# An antibody Fv against a response regulator receiver protein: substitutions across the interface

## The covered surface and the starting contacts

The binder covers a surface built from helix and loop. The helical part includes K28, S29, K115, D116, K118, E119 and T122; the loops supply N5, Y7, L30 to L32, L125, T126 and Q130 to T133. The target is a response regulator receiver protein from an unclassified Candidatus Dadabacteria, and the sequence may be one domain of it. Structures and binding outcomes alike are computed; nothing here was measured in the laboratory.

Target sequence: MAGTNQYPKIIVVLDDLFFSSKIKEAAKSLDLNLEFTKNTNGLIQKLKSEKPSLIIFDLNSKACNPLESIKEIKSLPDLNNIPILGYLSHIQTDLKDEAVKAGCDLVLPRSKFSKDLKEILTKYLTQKGQYST

Starting binder, heavy and light variable domains: VH: DVQLQESGPSLVKPSQTLSLTCSVTGDSISSRRWSWIRKFPGNRLEYMGYVYSDDDIDYNPSLKSRISITRDTSKNQYYLDLNSVTTEDTATYYCANGIPAYWGQGTLVTVSA VL: DIVLTQSPATLSVTPGNSVSLSCRASQSVQNLLHWYQQKSHESPRLLIKYALRRESGIPSRFRGRGRGTRFRLSINSVETEDFGMYFCQQLYSSNRTFGGGTKLEIK

Numbering runs sequentially along each chain. In the starting model, heavy R32 packs against target Y7, heavy R33 hydrogen-bonds to the backbone of L30 and L32, and heavy I99 lies on L30 and D31. On the light chain, Q30, N31 and R67 meet E119, L32 and Y92 cover K118, and Y50 and R53 reach T122 and its neighbors. This design is the first incumbent.

## Heavy-chain loops beside Y7 and K28 to D31

The first candidate carries heavy R32H + Y50S + N97F. R32 packs on target Y7 and Y50 on target K28, while N97 has no steady contact. Predicted outcome of the triple substitution: it strongly destabilizes the complex, and the incumbent stays. The model places this variant without confidence, so no new contacts can be read. One plausible factor is that serine offers K28 far less surface than tyrosine, though the three changes are not separated.

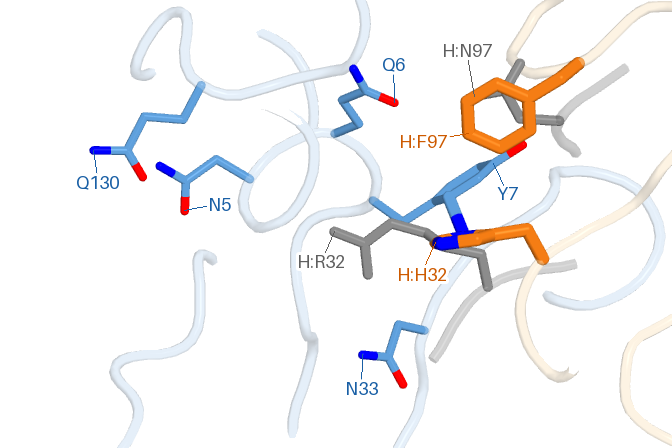
Heavy R32H and N97F near target N5, Q6, Y7, N33 and Q130, with old side chains gray, new ones orange and target residues blue. These views use one predicted model apiece and draw its polar contacts as dashes; the description keeps to bonds found in a majority of the models.

Next comes heavy Y52F + G98Y + I99L. In the incumbent, Y52 grazes target N33, G98 grazes Y7, and I99 packs on L30 and D31. Now, when it comes to this trio, binding to the target is predicted to get better, and the candidate becomes the incumbent. Y98 hydrogen-bonds through its side chain to the backbone of K28 and packs on L30 and D31, while L99 keeps only slight contact with D31 and F52 has none that is steady. Light R53 also gains a hydrogen bond to Y131. The new aromatic side chain at 98 probably helps, since glycine has none to offer, but the gain belongs to the set.

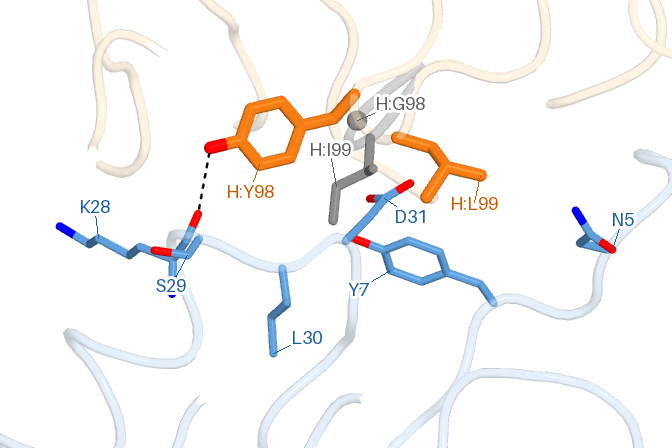
Heavy G98Y and I99L near target N5, Y7, K28, S29, L30 and D31.

Heavy Y98Q + light Y92E changes a residue on each chain. Y98 makes the contacts just described; light Y92 packs on target K118 and hydrogen-bonds through its backbone to S29 and K118. Our calculations indicate that the pair disfavors complex formation, so the incumbent is retained. Q98 keeps the bond to the K28 backbone but loses the packing on L30 and D31, and E92 keeps only its backbone bond to K118. Loss of aromatic surface at both positions is the likely reason.

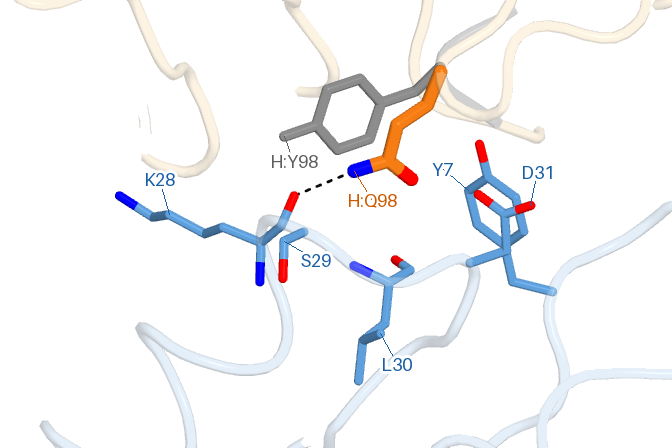
Heavy Y98Q near target Y7, K28, S29, L30 and D31.

Heavy R32T + L99I returns to the same loops, where R32 packs on target Y7 and L99 lightly touches D31. Engagement of the target by this variant is predicted to wane sharply, and the incumbent stands. Yet T32 still packs on Y7 and I99 now packs on D31. The recorded losses are on the light chain, where Y50 leaves T126 and R53 leaves Y131. These contacts do not fully explain so large a drop.

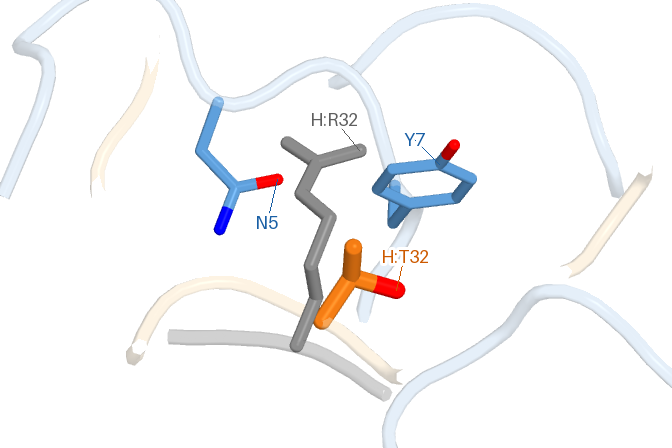
Heavy R32T near target N5 and Y7.

## Heavy R33, CDR-L1 and the facing helix

Heavy R33W + Y102N + light Y50T touches three loops. Heavy R33 hydrogen-bonds to the side chain of target Y7 and the backbone of L32, heavy Y102 grazes N5, and light Y50 packs on T122, L125 and T126. Applied to this binder, the trio is predicted to be highly detrimental to binding, and the incumbent remains. No reliable placement emerges, so the new contacts are unknown. Threonine's smaller surface at light 50 may contribute, as may the loss of arginine's charge at heavy 33.

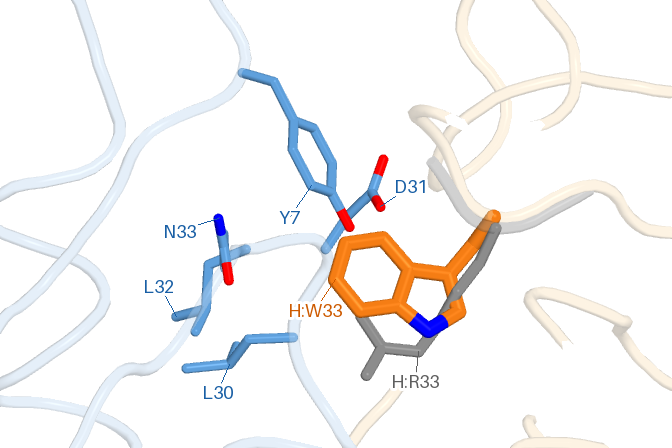
Heavy R33W laid onto the earlier design's pose, near target Y7, L30, D31, L32 and N33.

Heavy Y98R + light Q30E + N31V follows. Y98 holds the K28 backbone and packs on L30 and D31; light Q30 hydrogen-bonds to the backbone of K115 and E119 and packs on E119; light N31 packs on E119 and hydrogen-bonds to T122. Bearing these substitutions, the binder is predicted to bind far less strongly, and the incumbent is kept. The modelled pose is too uncertain to interpret. A likely problem is E30, which brings negative charge toward the like-charged E119.

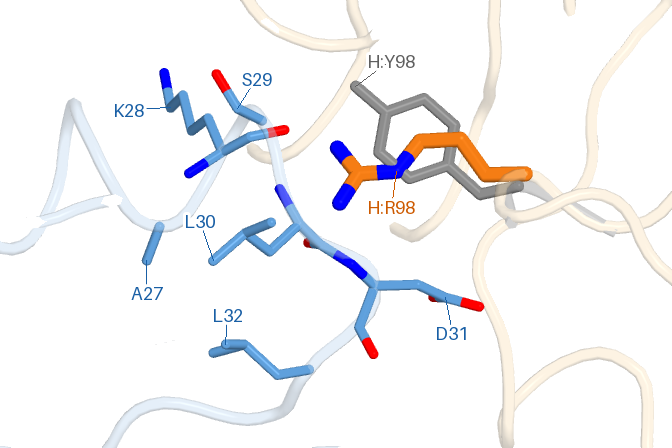
Heavy Y98R laid onto the earlier design's pose, near target A27, K28, S29, L30, D31 and L32.

Heavy R33S + Y102D again alters the residue bonded to target Y7 and L32 and the one grazing N5. Predicted outcome: the pair markedly destabilizes the complex, leaving the incumbent in place. The pose shifts. S33 only brushes D31 and D102 finds no steady partner, while heavy D54 and D56 form salt bridges with K28. R32 loses Y7, and Y98 loses the K28 backbone. Serine is probably too short to replace arginine's contacts, and the new salt bridges do not appear to compensate.

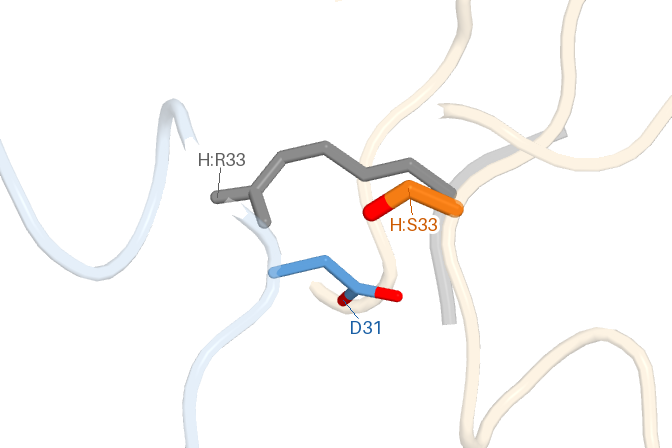
Heavy R33S near target D31, with the old binder laid onto the new pose.

Heavy D27L + light R54K pairs a position without steady contact, D27, with one that packs on target S132. Now, with both in place, binding is predicted to get worse, and the incumbent holds. L27 merely grazes G3 and N5, and K54 has no steady contact. Light Q30 gains packing on D116, but light K49, Y50 and R53 all lose contacts with T126. Lysine preserves the positive charge, so charge alone seems insufficient to hold light 54 against S132.

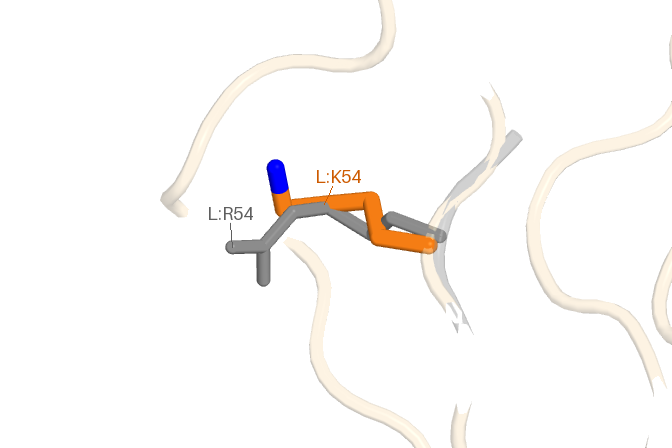
Light R54K with the old binder laid onto the new pose, where no target residue is close enough to be drawn.

Heavy L99I + light N31M + R96H spans both chains. L99 lightly touches target D31, light N31 packs on E119 and bonds to T122, and light R96 hydrogen-bonds to the backbone of S29. Our calculations indicate that the set strongly disfavors complex formation, so the incumbent persists. Its contacts cannot be read with confidence. Methionine lacks the polar amide with which asparagine can bond to T122, a plausible part of the loss.

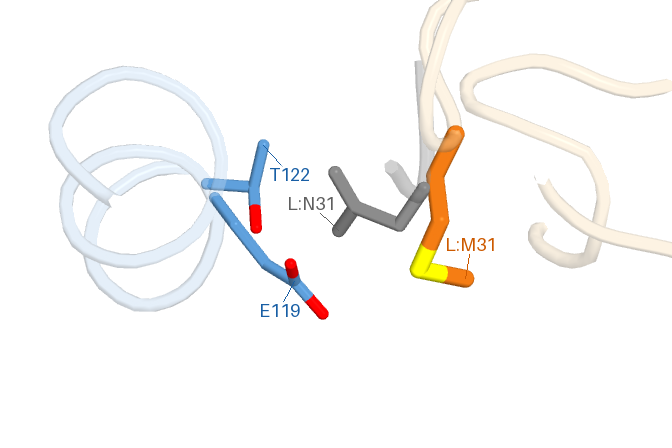
Light N31M near target E119 and T122.

## CDR-L2 and the target's C-terminal stretch

Heavy Y98R + light R53L + E55A brings CDR-L2 into play. Y98 keeps its place on K28, L30 and D31; light R53 hydrogen-bonds to T126 and Y131 and packs on Y131; light E55 has no steady contact. Engagement of the target by this variant is predicted to wane, and the incumbent stays. R98 bonds to the backbone of K28 and L30 and forms a salt bridge with D31. L53 packs on T126 but loses Y131, and A55 remains without contact. The polar gains at 98 may not repay the lost aromatic packing.

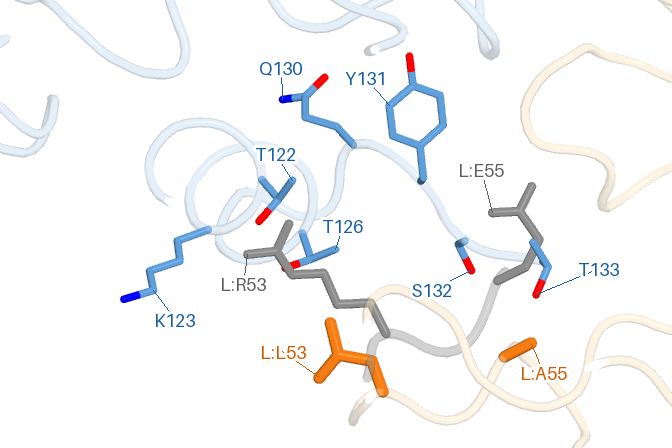
Light R53L and E55A near target T122, K123, T126, Q130, Y131, S132 and T133.

Light L32A + R53Y alters L32, which packs on target K118 and T122, and R53, which engages T126 and Y131. Applied to this binder, the pair is predicted to be severely detrimental to binding, and the incumbent is unchanged. The model finds no trustworthy pose. Alanine's smaller nonpolar surface probably weakens the cover over K118 and T122; the share due to Y53 is unresolved.

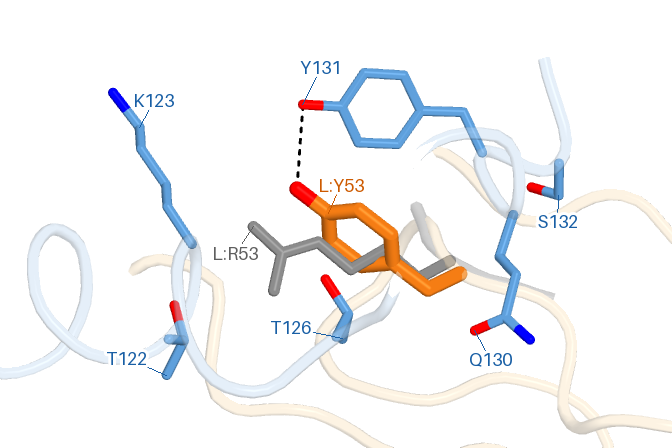
Light R53Y near target T122, K123, T126, Q130, Y131 and S132.

Heavy D27R + Y102H changes D27, which lacks steady contact, and Y102, which grazes target N5. Bearing both, the binder is predicted to bind less strongly, and the incumbent is retained. R27 grazes Q6, H102 touches nothing steadily, and the pose shifts. Light R53 loses its hydrogen bonds to T126 and Y131. Those losses lie away from the substitutions, and the contacts do not reveal how they arise.

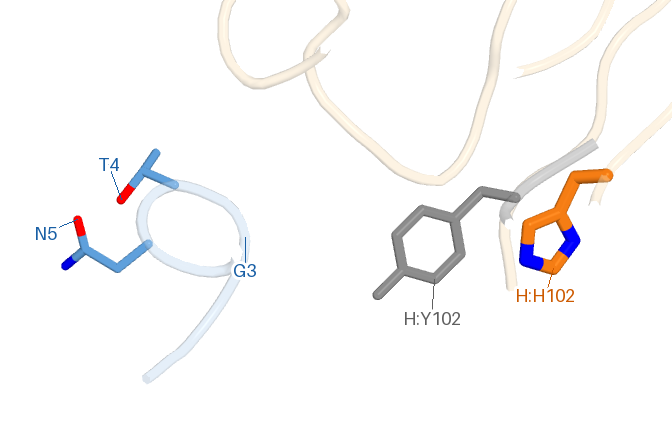
Heavy Y102H near target G3, T4 and N5.

Light L52I + R53V works within CDR-L2. L52 makes backbone hydrogen bonds with target S132, while R53 bonds to T126 and Y131 and packs on Y131. Predicted outcome: the pair stabilizes the complex, and it becomes the incumbent. I52 keeps the S132 bonds and adds packing on Y131. V53 gives up arginine's hydrogen bonds but packs on T126, Q130 and Y131. Nonpolar contact with Y131 at both positions is the likely benefit, though their shares are not isolated.

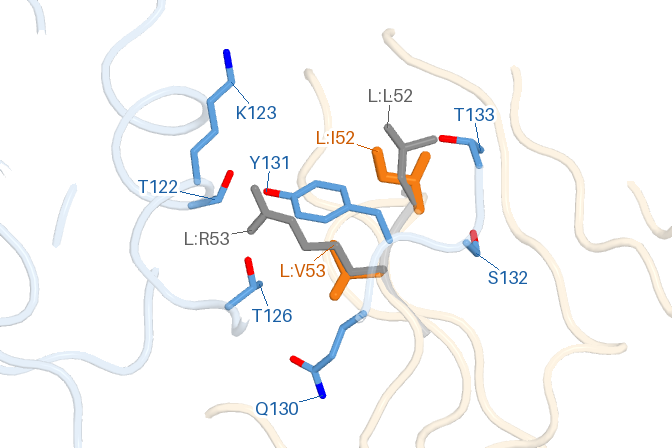
Light R53V and L52I near target T122, K123, T126, Q130, Y131, S132 and T133.

Heavy R33G + light I52V + L91N starts from that design. Heavy R33 bonds to Y7 and the L32 backbone, light I52 holds S132 and packs on Y131, and light L91 grazes S29. Now, with this trio, binding is predicted to get much worse, and the incumbent is not replaced. G33 retains only a backbone bond to D31, and N91 has no steady contact. V52 keeps its predecessor's contacts and adds T133. Heavy R32 and Y98 lose their bonds to the backbone of N5 and K28. Glycine's missing side chain at 33 is a plausible cause.

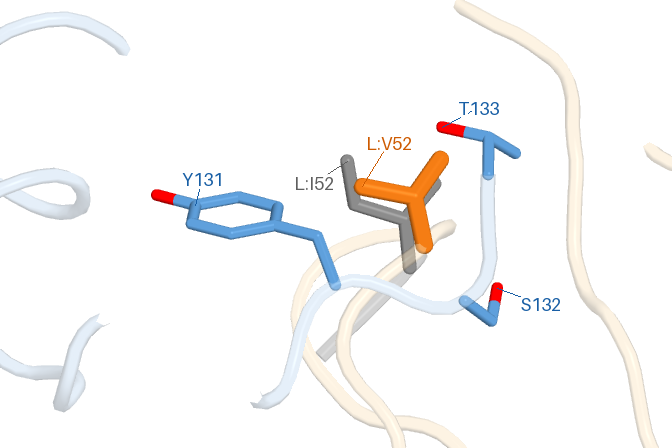
Light I52V near target Y131, S132 and T133.

## The selected design and what the target favors

The overall best is the design carrying heavy Y52F + G98Y + I99L and light L52I + R53V. It is predicted to bind better than the starting binder, with moderate confidence in its modelled interface.

Final binder, heavy and light variable domains: VH: DVQLQESGPSLVKPSQTLSLTCSVTGDSISSRRWSWIRKFPGNRLEYMGYVFSDDDIDYNPSLKSRISITRDTSKNQYYLDLNSVTTEDTATYYCANYLPAYWGQGTLVTVSA VL: DIVLTQSPATLSVTPGNSVSLSCRASQSVQNLLHWYQQKSHESPRLLIKYAIVRESGIPSRFRGRGRGTRFRLSINSVETEDFGMYFCQQLYSSNRTFGGGTKLEIK

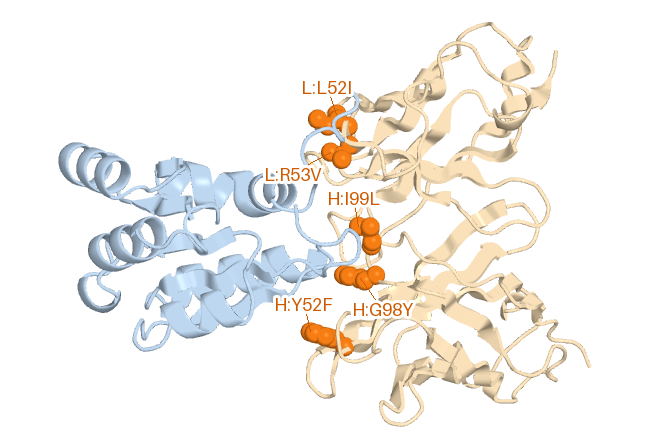
The whole final complex, target pale blue and binder pale orange, with side chains that differ from the start as orange spheres.

The predictions favor an aromatic residue at heavy 98, where tyrosine reaches the K28 backbone and covers L30 and D31; neither glutamine nor arginine improves on it, even when arginine gains a salt bridge. They also favor keeping arginine at heavy 33 to engage Y7 and L32, since tryptophan, serine and glycine all appear in much weaker candidates. Heavy R32 is best left alone too, though its replacements were never tested by themselves.

On the light chain, the E119 and T122 surface appears to want polar, uncharged Q30 and N31, with L32 supplying nonpolar cover over K118. R67, never varied, forms a salt bridge with E119. Near Y131 and S132, compact nonpolar side chains at light 52 and 53 look favorable, but position 53 is selective: valine belongs to an improved pair, while leucine and tyrosine appear in weaker combinations.

What to avoid, on this evidence, is added negative charge facing E119, the loss of aromatic surface over L30 and D31, and trading R33 for a side chain that cannot keep its bonds. Because every candidate combines substitutions, these remain predicted preferences rather than isolated effects.